Interviewer: The target is an ATP-binding protein from Alcaligenaceae, possibly a single domain of it. What is the site like?

Designer: It is a mostly helical surface mixing hydrophobic and charged side chains, faced by a 65-residue minibinder with two helices. All structures and binding effects here are computed predictions, not measurements.

Interviewer: The target sequence is: MPDSHDTLALPADLGAIPLALQWIEDLAERLGWPPRVTFGLTLSLDEALTNVVTYAFDPPGPGTPAITVSCQADDTRVKIELRDNGRPYDPTAGNPPSLVACLDEAQVGGHGVRLMRHYLDTLDYQHQDGWNCLTLVMTIA

The starting binder is: MRSDEEIELLEARRIFRLSLFLRPISIEDRYNLGDDSEDGFYSFFYNIYKKITKFFDKLMDKLRR

Predicted complex (target, then binder):
């Protein structure tokens, strides 16, 4: 499989999610990703992007909200980068589960990160120059 | 924002996604053989994920009208 790079600018609202999921589906088909890779990356991106649109722009920052998602893939791995210029928000810094059974956002988010780490070879968060960057990597072969 | 209905729908979607994330892990543990049937499982669950996610997207669009 040849090296490839693709980037998509997304609206900073809930409409970003269906656009990003269509984008990654098209990539998976064009690049012929194994089913486990397609499943792992797509559901991970869904979880991560949902967190961004839910939390990164509340409260709003000084600039125009922006979200981008990019993919770099070669014959051995796929790297997805999700970037936003919202407030610093590290989705990988989950709190321990509450002893009280509940469905609050913090509890669900913590479980989502554990599941992403099961599938992903890399889940890395950085914040630089006003941008959050979440990196998702899976090995193809 | 927005409405209580949108919040509930988004939460239901998140719970559904979590359940689909978990399903193949349980199957992998049970079929600790690494055969090609795992590709079949992932394709099957991915297709379910796509259909139900598109259904949620249509519902969300209706609530935003």
């Amino acid at each position: 499989m040849p090296d490839s790079h693709d980037t998509l600018a997304l609206p900073a609202d809930l409409g970003a999610i269906p656009l990003a999921l269509q984008w990654i589906e098209d990539l998976a088909e064009r690049l012929g990703w194994p089913p486990r890779v397609t499943f792992g990356l797509t559901l991970s991106l869904d979880e991560a992007l949902t967190n961004v649109v839910t939390y990164a722009f509340d409260p709003p920052g000084p600039g125009t909200p922006a979200i981008t998602v990019s993919c770099q893939a070669d014959d051995t791995r796929v790297k997805i980068e999700l970037r936003d210029n919202g407030r610093p928000y590290d989705p990988t810094a989950g709190n321990p589960p509450s002893l009280v059974a509940c469905l609050d956002e913090a509890q669900v988010g913590g479980h989502g990160v554990r599941l992403m780490r099961h599938y992903l070879d890399t889940l890395d968060y950085q914040h630089q120059d006003g941008w959050n960057c979440l990196t998702l990597v899976m090995t193809i072969a | 924002m927005r409405s209580d209905e949108e919040i509930e729908l988004l939460e239901a979607r998140r719970i559904f996604r979590l359940s689909l994330f978990l399903r193949p892990i349980s199957i992998e543990d049970r079929y600790n053989l690494g055969d090609d049937s795992e590709d079949g499982f992932y394709s099957f669950f991915y297709n379910i994920y796509k259909k139900i996610t598109k259904f949620f997207d249509k519902l969300m669009d209706k609530l935003r009208r």

Which way does Y49F, in the binder's second helix, shift affinity?

Designer: Neither way; predicted affinity is about the same, so the parent sequence stays. Phenylalanine loses the hydrogen bond to target D46 but still lies against target T42, L43 and D46, suggesting that bond is dispensable.

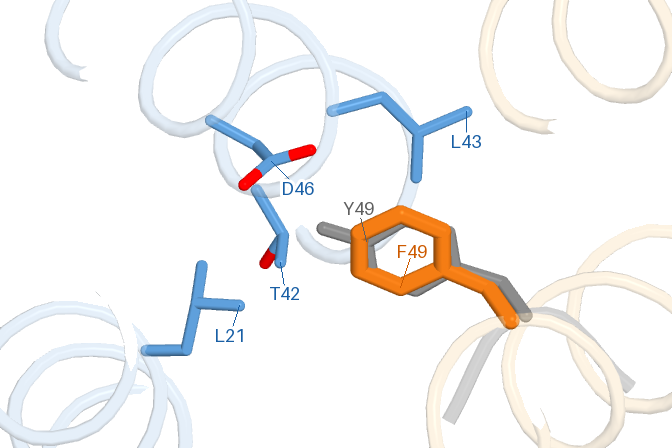
Y49F near target L21, T42, L43 and D46, with the old side chain gray, the new one orange and target residues blue. In every panel, a dashed line is a polar contact in that particular model; the text goes by what most predictions agree on, which may be fewer bonds.

Interviewer: Does Y49E weaken or strengthen the grip?

Designer: It greatly weakens the predicted grip and is dropped. No reliable binding arrangement emerges. Glutamate removes the ring and would put negative charge beside target D46, both plausible costs.

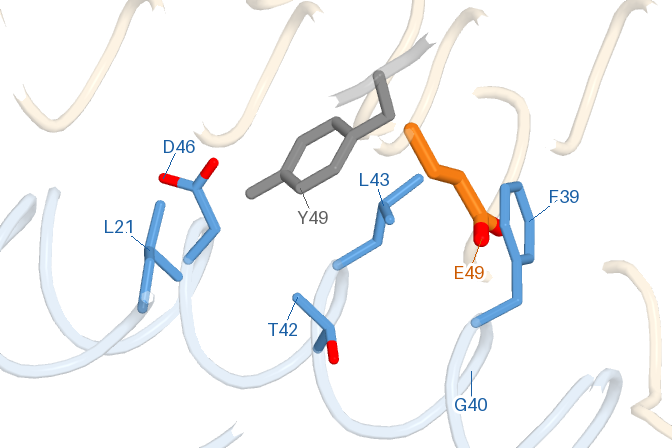
Y49E laid onto the earlier pose, near target T42, L43 and D46.

Interviewer: What do M1S, R14K and D39A do to the strength of the complex?

Designer: They are predicted to strengthen it, and all enter the parent sequence. In the first helix, K14 trades contact with target V108 for a salt bridge to target E47. Position 1 still has no lasting contact, and position 39 still touches target P35. The bridge may help, but no replacement is isolated.

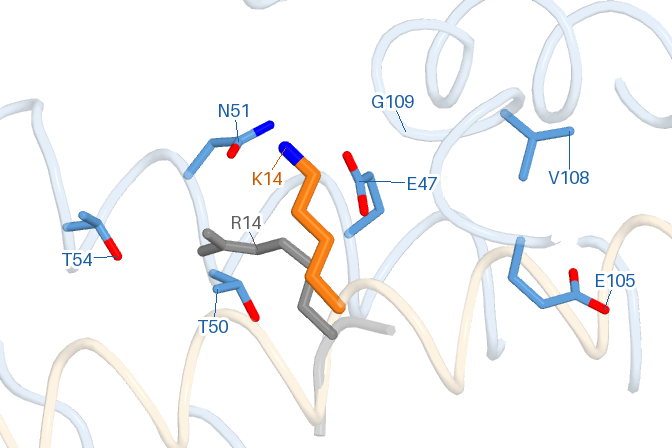
R14K near target E47, N51 and V108.

Interviewer: Where does affinity go with R2Q, K14Q and F21Y?

Designer: Downward, in the prediction, so none is kept. Q2 loses a hydrogen bond to target V53's backbone, and Q14 loses the bridge to target E47. Y21 gains hydrogen bonds to target L43 and S44, but gives up one to target Y119 and contact with target M116. Any of these could contribute.

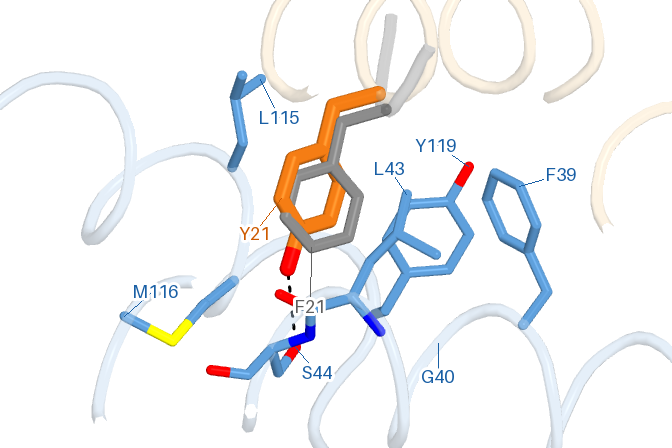
F21Y near target L43, S44, M116 and Y119.

Interviewer: Do R17E and Y49F tighten or loosen the grip?

Designer: They loosen the predicted grip severely and are discarded. The binder has no dependable placement. Since Y49F alone is neutral in the starting design, suspicion falls on R17E, which reverses a charge paired with target D46 and E47.

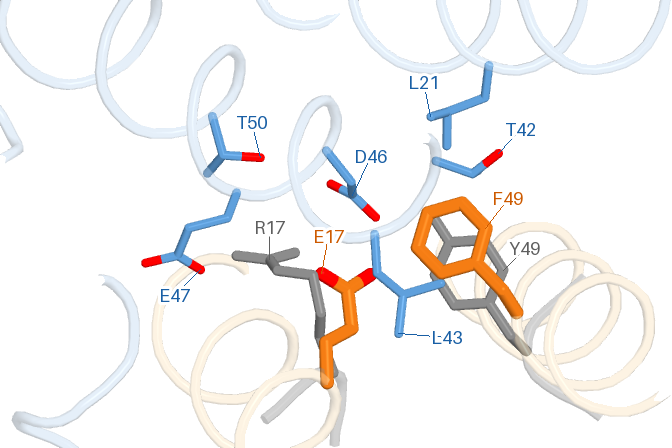
R17E and Y49F laid onto the earlier pose, near target L43, D46 and E47.

Interviewer: How does L22E affect the complex?

Designer: It strengthens the modelled complex and joins the parent sequence. This first-helix leucine only grazes target V108, whereas glutamate hydrogen-bonds to target H111 and rests against L115. A polar group seems to suit that histidine neighbor.

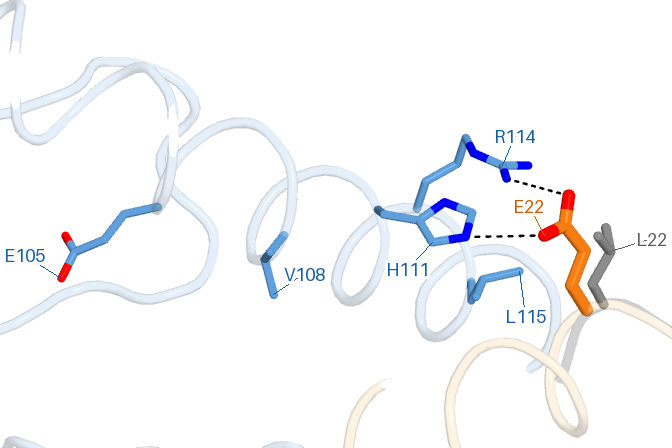
L22E near target H111, R114 and L115.

Interviewer: In which direction do F21V and T53R move affinity?

Designer: Upward, by prediction, and both carry forward. The smaller V21 sits against target F39, L43 and L115. On the second helix, where threonine hardly reaches the target, R53 meets target L21 and forms a salt bridge with E25. Binder Y42 also gains a hydrogen bond to target Y119, while binder L18 and E22 lose target L115. Neither replacement can be credited separately.

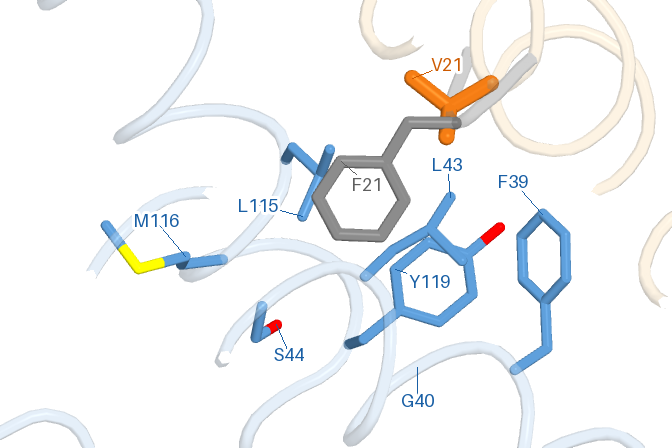
F21V near target F39, L43 and L115.

Interviewer: Is the grip stronger or weaker with L20F?

Designer: It is predicted to be much weaker, so leucine stays. The ring settles against target F39, which leucine only brushes, while distant binder M60 and R64 lose target I17 and G15. The bulk may shift the binder, though the local contact doesn't explain the loss.

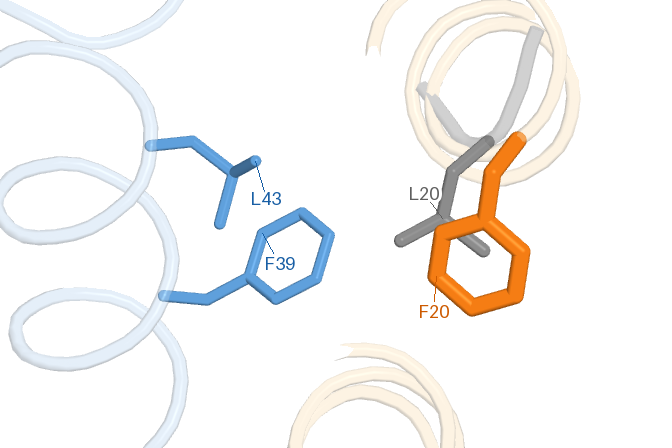
L20F near target F39 and L43.

Interviewer: What happens to the complex with L18E, S19K and I25L?

Designer: Its computed strength falls, and the parent sequence stands. Along the first helix, E18 keeps target H111 but loses V108, position 19 stays without stable contact, and L25 adds target R114 to H118 and Y119. Lost hydrophobic contact may matter, but the effects are entangled.

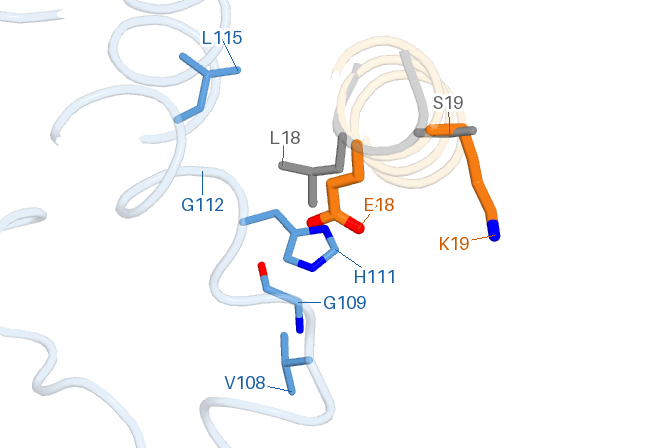
L18E and S19K near target V108, H111 and L115.

Interviewer: Which way does R13K shift affinity?

Designer: Sharply downward, in the prediction, so arginine stays. Lysine preserves the first helix's salt bridge from this position to target D46 but loses the hydrogen bond to target T50. Arginine's broad, branched tip probably serves both partners at once.

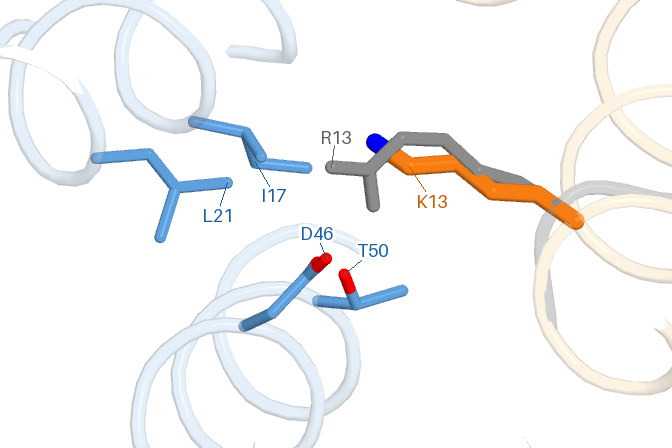
R13K near target D46 and T50.

Interviewer: Does R13K with R17I strengthen or weaken the grip?

Designer: The expected grip is far weaker, and neither is kept. No trustworthy bound arrangement appears. R13K is already costly, and isoleucine cannot supply R17's salt bridges to target D46 and E47.

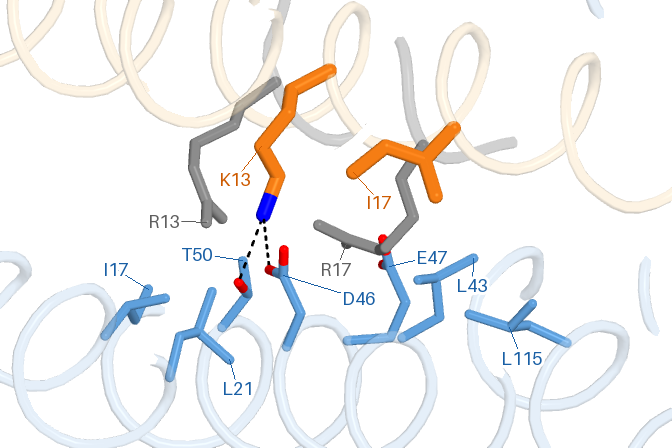
R17I and R13K near target D46, E47 and T50.

Interviewer: What does I25L alone do to the complex?

Designer: It greatly weakens the modelled complex and is dropped. Both side chains touch target H118 and Y119, so the contacts don't explain this. Branching may affect the fit, although the milder loss alongside L18E and S19K suggests context matters.

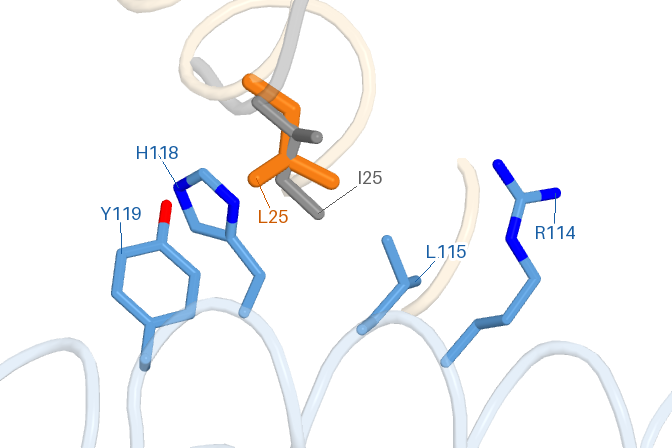
I25L near target H118 and Y119.

Interviewer: Where do E11H, P24K and D29H take affinity?

Designer: Predicted affinity drops, so these first-helix replacements are left behind. H11 removes a negative charge near target E105, and K24 leans on target F39. However, H29 loses a salt bridge to target R114, and binder E28 loses its links to target R36 and H118. Those losses may outweigh the gains.

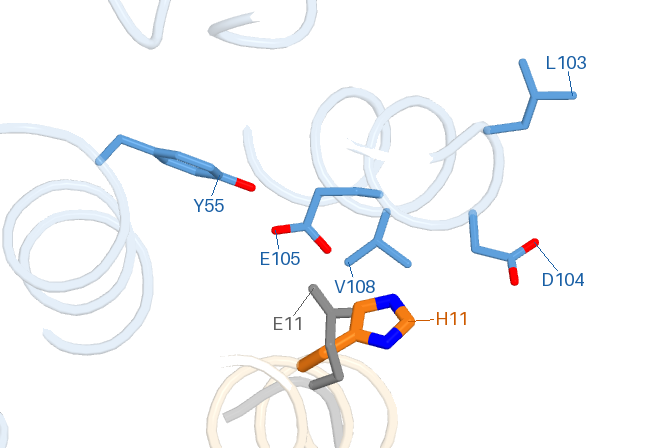
E11H near target E105 and V108.

Interviewer: Does R17K loosen or tighten the grip?

Designer: It loosens the computed grip, so arginine remains. Lysine still touches target L43 and pairs with D46 and E47, leaving no obvious explanation. Arginine may simply span the two acids with better geometry.

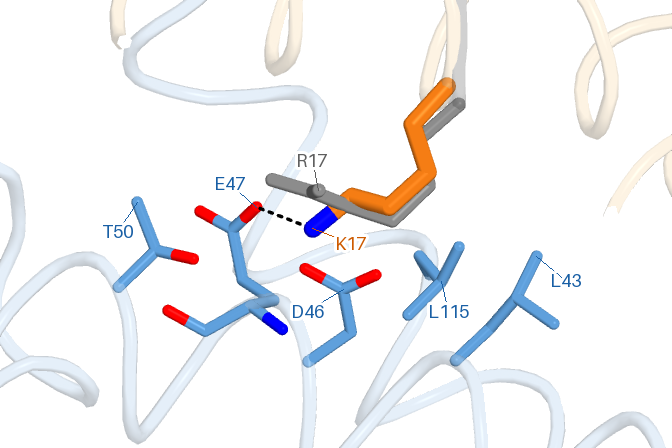
R17K near target L43, D46 and E47.

Interviewer: How do I25L and Y46F change the complex's strength?

Designer: They are predicted to reduce it greatly, and neither stays. On the second helix, F46 retains target T38, F39 and T42 and adds E25 and L43, while binder Y42 loses its hydrogen bond to target Y119. I25L alone could account for the decline.

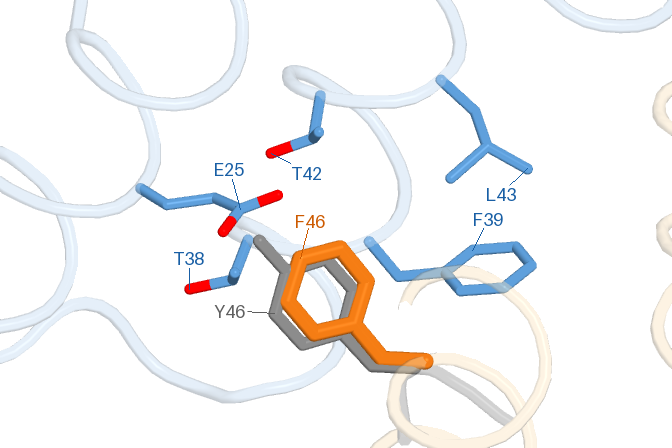
Y46F near target T38, F39 and T42.

Interviewer: In which direction does Y42W move affinity?

Designer: Steeply downward, by prediction, so tyrosine stays. Tryptophan still lies against target P35, R36, F39 and Y119 but lacks the hydrogen bond to Y119. This spot seems to prefer tyrosine's hydroxyl, its smaller size, or both.

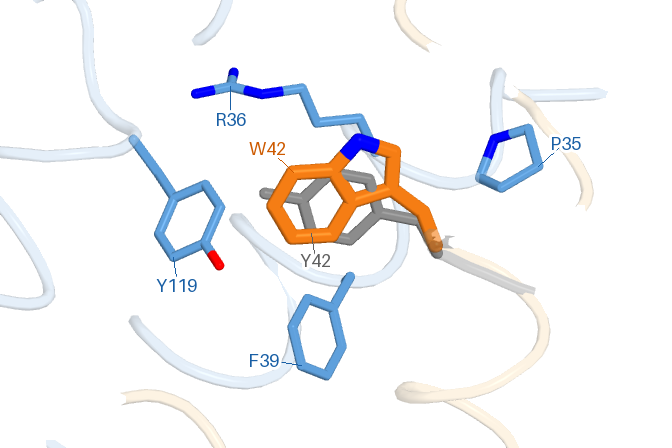
Y42W near target P35, R36, F39 and Y119.

Interviewer: Is the grip weaker or stronger with R13K and Y46F?

Designer: Far weaker, as modelled, and the parent sequence holds. K13 again loses target T50. F46 broadens its contacts, but binder Y42 loses its hydrogen bond to target Y119, and binder K50 its bridge to target E25. Y46F evidently fails to offset R13K.

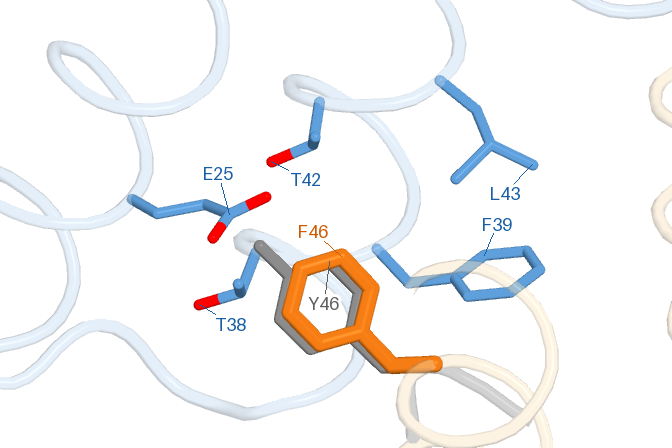
Y46F near target E25, F39 and L43.

Interviewer: What do I25L, Y46F and R64Q do to the complex?

Designer: They substantially weaken the predicted complex and are not kept. In the binder's tail, Q64 keeps target L14 and swaps contact with G15 for a hydrogen bond to D13. L25 keeps its partners and F46 again reaches further, while binder K50 loses its bridge to target E25. With I25L present, the others' effects remain uncertain.

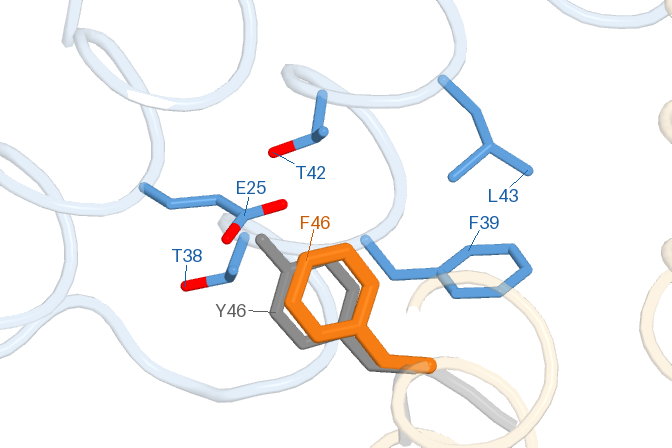
Y46F near target E25, T38 and T42.

Interviewer: Which design is best overall?

Designer: The one carrying M1S, R14K, F21V, L22E, D39A and T53R. It is predicted to bind far better than the start, with a confidently modelled interface.

Its sequence is: SRSDEEIELLEARKIFRLSLVERPISIEDRYNLGDDSEAGFYSFFYNIYKKIRKFFDKLMDKLRR

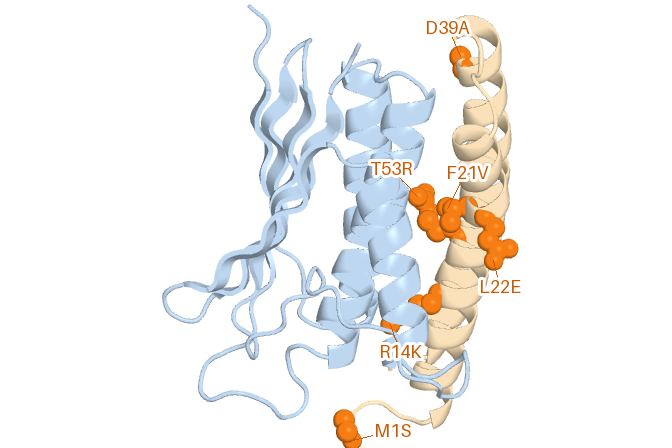
The whole final complex, with the target pale blue, the binder pale orange and side chains that differ from the start as orange spheres.

Interviewer: What does this target want from a binder?

Designer: The predictions favor arginines at binder positions 13 and 17, facing target D46, E47 and T50; even lysine falls short. They favor tyrosine at 42 and isoleucine at 25, both against target Y119, and an aromatic ring at 49, where the hydroxyl seems optional.

Glutamate at binder position 22 helps when introduced, although its contacts don't persist in the final model. Binder K14, V21 and R53 are supported only in combinations: lysine near target N51, valine on the target's hydrophobic F39, L43 and L115 patch, and arginine opposite target E25.

The predictions argue against acids facing target D46 and E47, phenylalanine at binder position 20 and tryptophan at 42. They also caution against assuming that a similar side chain will do, since keeping the same charge or contact partners often fails to preserve predicted affinity here.